Side-chain changes in a nanobody against a Treponema ERCC4 domain-containing protein

Target, an ERCC4 domain-containing protein from Treponema: MINTYNESDLHKSLKEHFCPKNGKKEQPLLGSICDILCDGGQVIEIQTSNLSALRVKLEKFLPSHKVLIIYPIAVDAYIQVLNEDGSTRHRRKSPKHGSFFQIFRELSGLYHLIDNKNLSFKLVYISCEVIKADTGPKKRRSYRPGVINKKLIEIHSTEDYKNMKAICKKTLDLLPEEFTNQDIKNIGAKSYASYTSWFLSKAGLTSSEGKRGRFKLYKKI

Starting nanobody, numbered sequentially rather than by an antibody scheme: EVQLVESGGGLVQAGGSLRLSCAASGFTFSDATMDWYRQAPGKQRVVVASITHTGWILYSNSVKGRFTISRDNAKNTVYLQMNSLKPEDTAVYYCAAFGLDSSSGTVVQYWGQGTQVTVSS

Folding the sequences together gives this model.
């Protein structure tokens, strides 16, 4: 196993869950390590962090390999802060809830792949435990990193998208022919509305012309 | 052709039990992860239970301790034993598979047609 010491328990659990019998874990491919390489050349990547970090890797793989990205979205998270001795200092439910729309922030560095038919996505809606280490006010040890691990609690649901255009189509189908960022907020995007409109425009799926009040007006192409 | 055919649904009183079955064909069953999902009216389809080809099992928290997933590779069948049923368990239950599609050479998600479970109070 060619693996790093910083692989989270969440990443391990999802990799175990989604690895088919004919998949080989942690395989070298084209100068990188892929999470799962299947017979026939399909790559399955478990991405528990920033999707744009995969840009170089995807550009190397996609010309000759189909790539499925497993992208977990934490709809619920519990934050556990540990004392130095490993005991729990406190545990709380995070007020933040992931949603489908967070994918548009993640896709921002990948807009050039909008037409790629080898890149598919499985969005996996989960609950997770976020483990933080905090040594308290002791100055000699006060700079422990925040997050040291994540653990999978539960898989709630999954959504499959055969390409980026399918993700965009789901979003556009909820919007009128002309729309503003307020319309995107109203379908549930909240703070992700600007990422959503930016991505759709940069990918060539909308144009911007004029305004409705103070808001930029977008049109579907 | 891949087929997943659910059976065993029906109407049951709260506190009762049902056993769902899903007969699979058209792929190598023993190699696939098999799942049960459910969809209540007006809600999204959610995971109930999963069992991998190695026998690793995951349950949703809402059913843990009440439901049991199992598989019989000789019969190409996955089961869901549902005990202590509640009205909140009322849904269409779907069998699903995540496994190798021989025609494309890639791992694909397959779905059954679903079977209705109704739990009356």
């Amino acid at each position: 196993m060619i693996n790093t010491y910083n692989e989270s328990d969440l990443h391990k659990s999802l990799k175990e869950h989604f690895c088919p019998k004919n998949g080989k874990k942690e395989q070298p491919l084209l100068g990188s390590i892929c999470d799962i390489l299947c017979d026939g050349g399909q790559v399955i990547e478990i991405q528990t962090s920033n999707l744009s970090a995969l840009r170089v890797k995807l550009e190397k793989f996609l010309p000759s390999h189909k790539v499925l990205i497993i992208y977990p979205i934490a709809v619920d998270a519990y934050i556990q802060v540990l004392n130095e001795d490993g005991s729990t200092r406190h545990r709380r439910k995070s007020p933040k809830h992931g949603s489908f729309f967070q994918i548009f922030r993640e896709l921002s560095g990948l807009y050039h792949l909008i037409d790629n038919k080898n890149l598919s996505f499985k969005l996996v809606y989960i609950s997770c435990e976020v483990i933080k280490a905090d040594t308290g006010p002791k100055k000699r040890r006060s700079y422990r990193p925040g997050v040291i691990n994540k653990k999978l609690i539960e898989i709630h649901s999954t959504e499959d998208y055969k390409n980026m255009k399918a993700i965009c189509k789901k979003t556009l189908d909820l919007l009128p022919e002309e729309f503003t960022n307020q319309d995107i907020k109203n379908i549930g995007a909240k703070s992700y509305a600007s990422y959503t409109s930016w991505f759709l425009s940069k990918a060539g799926l909308t144009s911007s012309e004029g305004k409705r009040g103070r808001f930029k007006l977008y049109k579907k192409i | 052709e891949v087929q997943l055919v659910e059976s065993g649904g029906g109407l049951v009183q709260a506190g009762g039990s049902l056993r769902l079955s899903c007969a699979a064909s058209g792929f190598t069953f023993s190699d696939a992860t098999m799942d049960w999902y459910r969809q209540a009216p007006g809600k999204q389809r959610v995971v109930v239970a999963s069992i991998t080809h190695t026998g690793w099992i995951l349950y949703s928290n809402s059913v843990k301790g009440r439901f049991t997933i199992s598989r019989d590779n000789a019969k190409n069948t996955v089961y869901l034993q549902m005990n202590s049923l509640k009205p909140e368990d009322t849904a269409v239950y779907y069998c699903a598979a995540f496994g190798l599609d021989s025609s494309s050479g890639t791992v694909v998600q397959y779905w059954g047609q679903g079977t209705q479970v109704t739990v009356s109070s």

All structures and outcomes were computed rather than measured, with each effect judged by comparing predicted interfaces.

Trial 1, p.His53Leu + p.Thr106Glu, gave a poorer predicted binder than the starting nanobody, which remained the parent sequence. The binder's His53, in CDR2, had rested against target Pro20 and Lys21, and its Thr106, in CDR3, against target Gln42 and Lys66. The variant could not be placed reliably on the target, and neither change could be blamed alone.

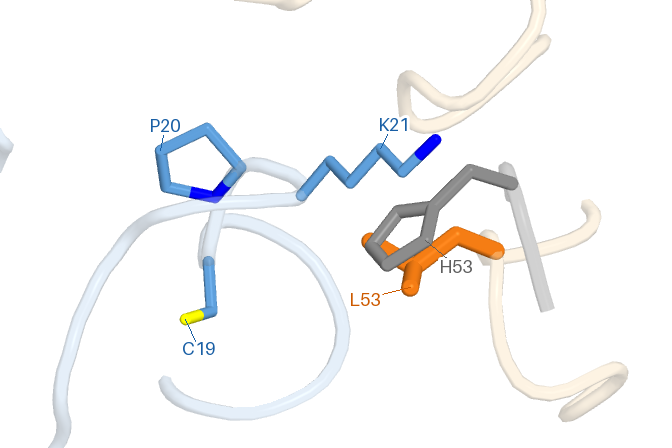
The p.His53Leu change beside target Cys19, Pro20 and Lys21, with the old side chain gray, the new one orange and target residues blue. These views use one predicted model apiece and draw its polar contacts as dashes; the text goes by what most predictions agree on, which may be fewer bonds.

In trial 2, p.Phe98Trp was predicted to boost binding and was carried forward. Tryptophan at this CDR3 position kept phenylalanine's packing against target Phe18, Leu68 and Lys122 and added a hydrogen bond to the Phe18 backbone. The indole probably suited this largely nonpolar patch because it combines an aromatic face with an NH donor. Elsewhere, binder Thr54 gained a hydrogen bond to target Glu16.

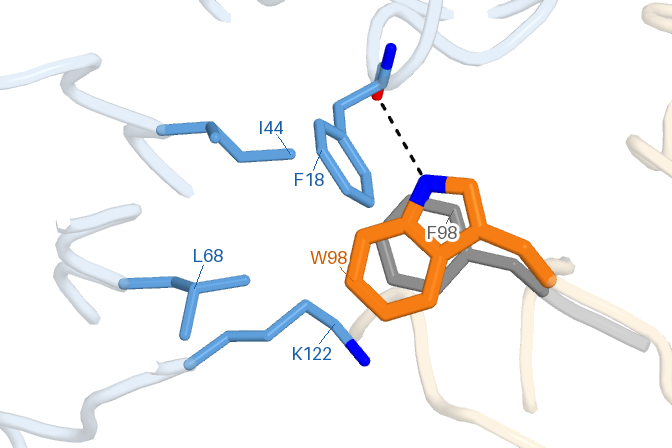
The p.Phe98Trp change among target Phe18, Ile44, Leu68 and Lys122.

Trial 3 made p.His53Glu alone, which was predicted to diminish binding greatly and was dropped. Histidine had lain against target Pro20 and Lys21, whereas glutamate left no dependable model of the complex. A nearby lysine was no guarantee that an acid would fit, and the loop seemed to prefer a flat ring.

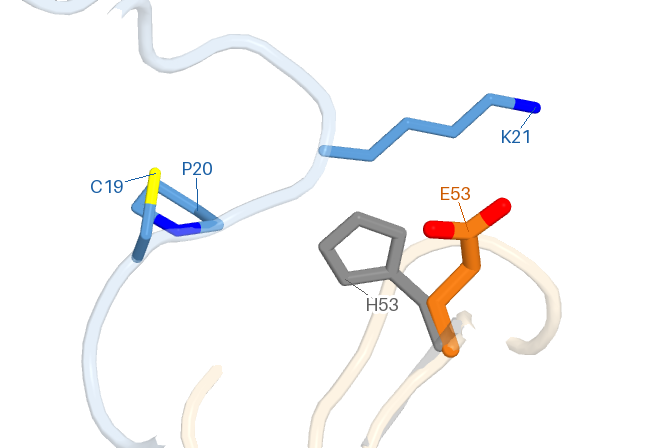
The p.His53Glu change, overlaid on the parent's pose, near target Cys19, Pro20 and Lys21.

With p.Gly55Asp + p.Gln109Glu, trial 4 produced a better predicted binder and a new parent sequence. At binder position 109, a hydrogen bond to target Lys122 became a salt bridge, although the new charge lay near the similarly charged target Asp160. Position 55 made no consistent contact before or after, and binder Asp31 gained a backbone-to-backbone hydrogen bond with target Lys21. The salt bridge was a plausible cause, but the changes were not tested separately.

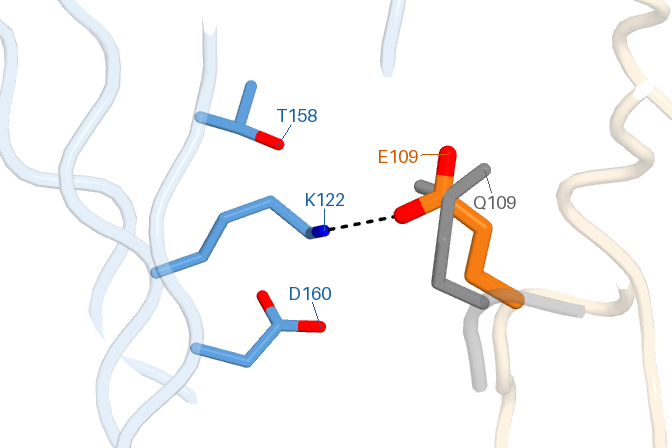
The p.Gln109Glu change with target Lys122, Thr158 and Asp160.

Trial 5 combined p.Trp56Tyr + p.Gly105Leu, giving a much poorer predicted binder that was set aside. Binder Trp56 had covered Ser13, Glu16 and His17 on a target helix, while Gly105 had grazed target Asp39, Gly40 and Gln42. No trustworthy pose emerged. A smaller ring may have covered the helix less well, or leucine may have disturbed CDR3.

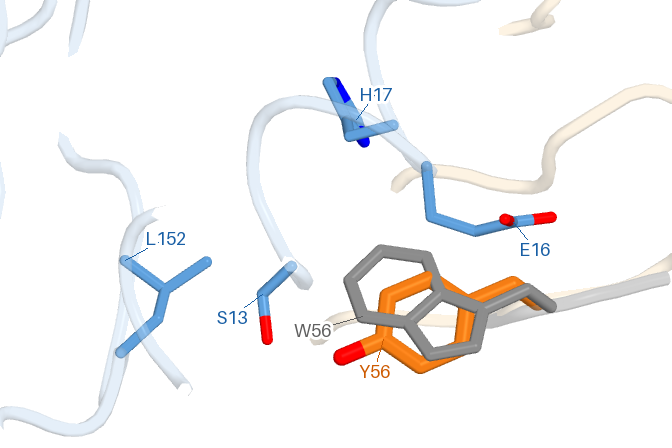
The p.Trp56Tyr change beside target Ser13, Glu16, His17 and Leu152.

In trial 6, p.Asp35Glu + p.Trp98Pro was predicted to diminish binding sharply, so the parent sequence stood. Binder Asp35 had only brushed target His17, whereas Trp98 had engaged target Phe18, Leu68 and Lys122. The variant's placement was uncertain. Proline lacks both the aromatic surface and the donor of tryptophan and can distort a strand, making it the likelier, though unproven, cause.

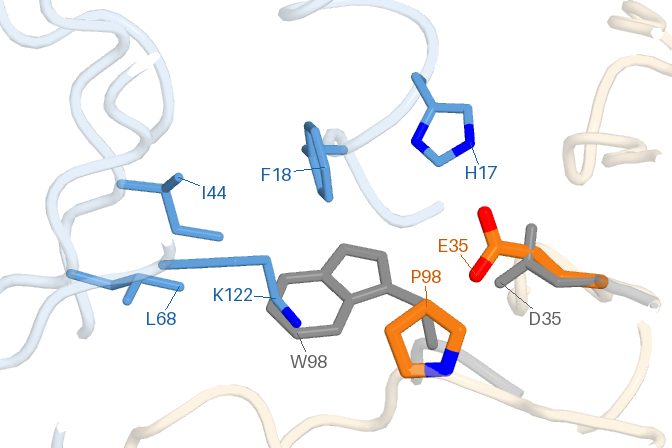
The p.Asp35Glu + p.Trp98Pro changes, overlaid on the parent's pose, with target His17, Phe18, Ile44, Leu68 and Lys122.

Trial 7, p.Trp56Glu + p.Leu58Phe, yielded a far poorer predicted binder and was not kept. In CDR2, Trp56 had lain along the target helix and Leu58 against target Ile155, but the new contacts could not be established. Glutamate would remove a broad ring and bring negative charge near target Glu16, and phenylalanine might also have crowded its site.

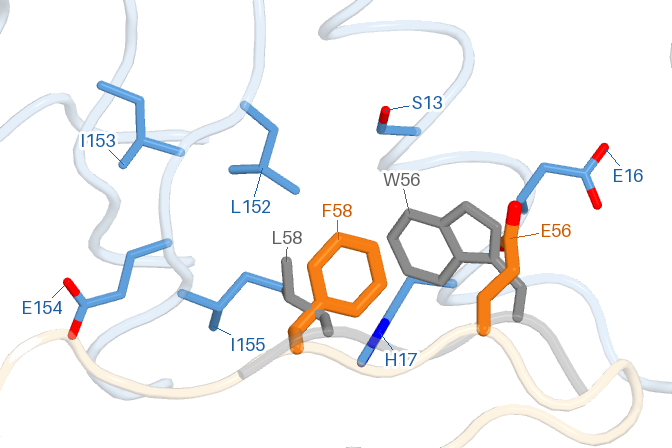
The p.Trp56Glu + p.Leu58Phe changes near target Ser13, Glu16, His17 and Ile155.

For trial 8, p.His53Asp + p.Val107Gln was predicted to diminish binding severely and was discarded. Binder His53 had packed against target Pro20 and Lys21 and hydrogen-bonded to the Lys21 backbone. Binder Val107 had sat against target Pro20 and Ile44, with a backbone hydrogen bond to Gln42. No convincing complex was obtained. The loss echoed the earlier acid at position 53, although polar glutamine among nonpolar neighbors could have contributed.

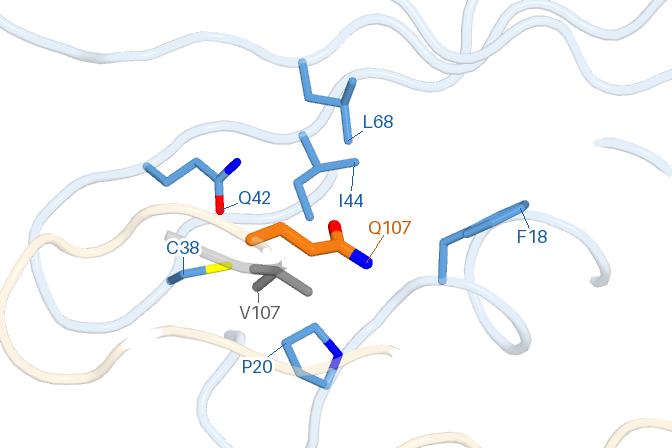
The p.Val107Gln change, overlaid on the parent's pose, among target Pro20, Cys38, Gln42 and Ile44.

Trial 9 introduced p.Thr52Arg + p.Leu58Asp, and this much poorer predicted binder was also left behind. Arginine packed against target His17, where threonine had only skimmed Glu16 and His17. Aspartate gave up leucine's contact with target Ile155 and scarcely reached His17. Hydrogen bonds from binder Asp31, Thr33 and Thr54 to target Lys21, His17 and Glu16, respectively, also disappeared. Lost hydrophobic packing, displacement by the bulky arginine, or both could have been responsible.

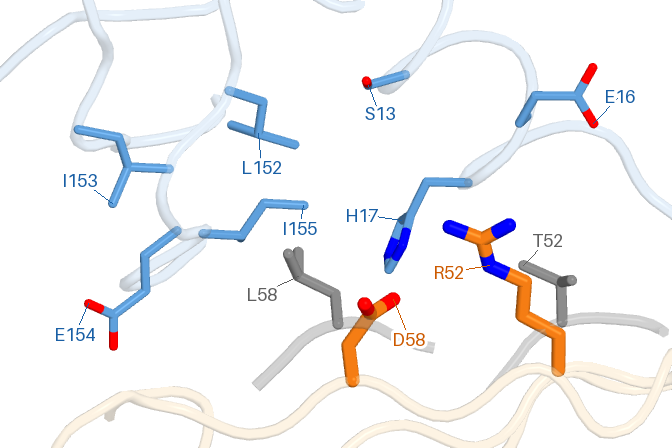
The p.Thr52Arg + p.Leu58Asp changes near target Glu16, His17, Leu152 and Ile155.

In trial 10, p.Gly99Val + p.Gly105Lys was predicted to boost binding, and both changes entered the parent sequence. Binder position 99 still had no stable target contact, and Lys105 merely grazed target Asp39, Gly40 and Gln42, as glycine had. Binder Leu100 gained packing against target Asp39, while Asp31 and Thr33 lost hydrogen bonds to the target backbone. These contacts did not clearly explain the gain.

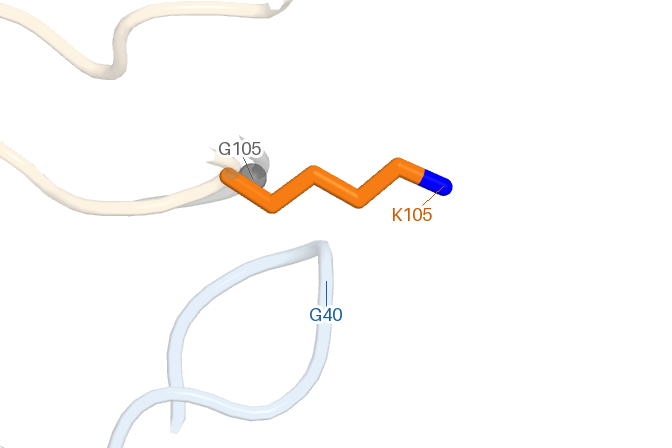
The p.Gly105Lys change beside target Gly40.

Trial 11 paired p.Asp31Ala + p.Thr54Tyr and gave a far poorer predicted binder, leaving the parent sequence unchanged. Binder Asp31, in CDR1, had packed and formed a salt bridge with target Lys21, and Thr54 had hydrogen-bonded to target Glu16. The variant had no reliable binding arrangement. Alanine cannot form a salt bridge and tyrosine may have been too long to preserve the hydrogen bond, so either could have mattered.

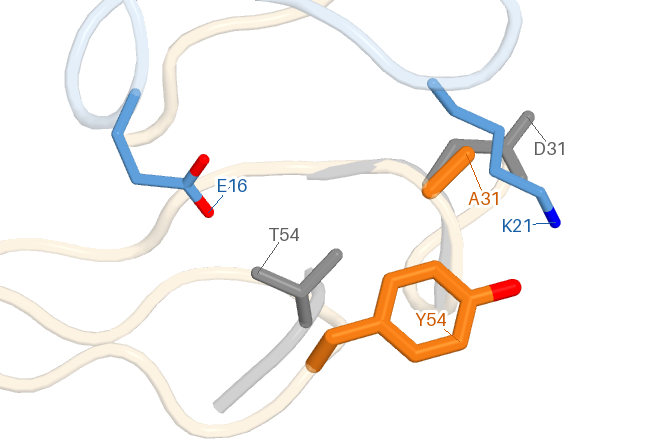
The p.Asp31Ala + p.Thr54Tyr changes, overlaid on the parent's pose, with target Glu16 and Lys21.

With p.Asp35Thr + p.Lys105Gly, trial 12 gave a better predicted binder, which became the parent sequence. Binder Thr35 touched target His17 as lightly as aspartate had, and the restored Gly105 stayed at the fringe of target Gly40 and Gln42. The contacts offered little explanation. Removing a charge at position 35 may have helped, but that change was not isolated.

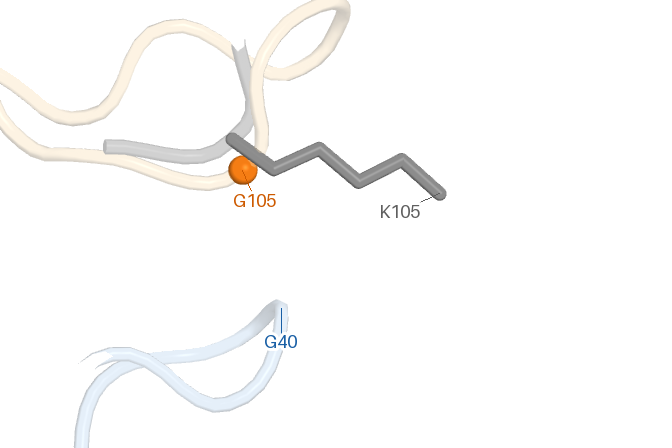
The p.Lys105Gly change next to target Gly40.

Trial 13, p.Tyr59Arg + p.Gly105Lys, left predicted binding about the same and was not adopted. Arginine, like tyrosine, hardly met target Ile153 and Glu154. Binder Lys105 now packed against target Gly40, Leu58 against target His17, and Ser60 hydrogen-bonded to target Glu154. Added contacts thus brought no clear net benefit.

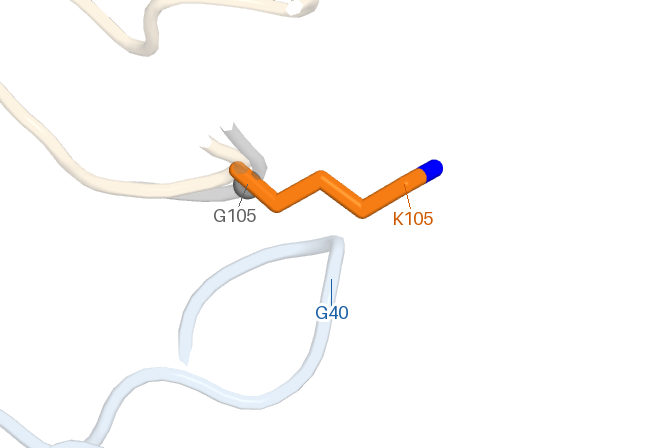
The p.Gly105Lys change with target Gly40.

In trial 14, p.Thr106Leu + p.Val107Ala made little difference to predicted binding, and the parent sequence was retained. Leu106 kept threonine's contact with target Gln42 and also reached Lys66. Ala107 preserved the backbone hydrogen bond to target Gln42 but lost valine's packing against Pro20, Cys38 and Ile44. Binder Leu100 gained contact with target Cys38, while Ser50 lost a hydrogen bond to target His17. Gains and losses may have balanced.

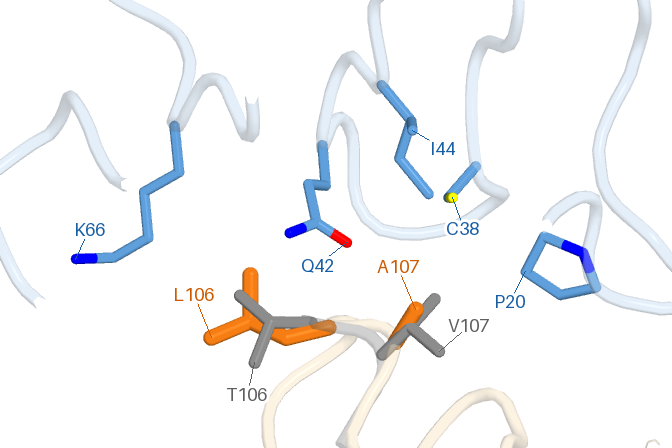
The p.Thr106Leu + p.Val107Ala changes among target Pro20, Cys38, Gln42, Ile44 and Lys66.

The best design overall came from trial 12 and was a far better predicted binder than the start, with a confidently modelled interface. It carried p.Asp35Thr + p.Gly55Asp + p.Phe98Trp + p.Gly99Val + p.Gln109Glu.

Its sequence: EVQLVESGGGLVQAGGSLRLSCAASGFTFSDATMTWYRQAPGKQRVVVASITHTDWILYSNSVKGRFTISRDNAKNTVYLQMNSLKPEDTAVYYCAAWVLDSSSGTVVEYWGQGTQVTVSS

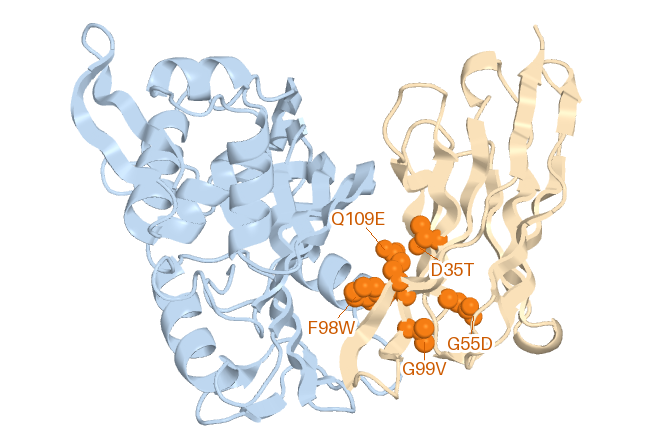
The whole final complex, with the target pale blue, the binder pale orange and side chains that differ from the start as orange spheres.

Against this target, the predictions favored rings that both pack and hydrogen-bond: binder Trp98 at target Phe18, Leu68 and Lys122, and His53 at target Pro20 and Lys21. Only these preferences rested on single changes. Paired changes suggested tryptophan at 56 for the target helix, leucine at 58 for target Ile155, a small hydroxyl side chain at 54 for target Glu16, and acids at 31 and 109 near target Lys21 and Lys122. The binder's framework residues Gln44, Val47 and Asn61, never varied, held the target strand from Glu154 to Ser157.

Binder Thr35, Asp55 and Val99 accompanied predicted gains without a clear contact role, while position 105 accepted glycine or lysine and position 107 accepted valine or, alongside Leu106, alanine. The predictions argued against an acid at binder position 53 and, less certainly because the changes came in pairs, against acids at 56 or 58, proline at 98, large side chains at 52 or 54, and glutamine at 107.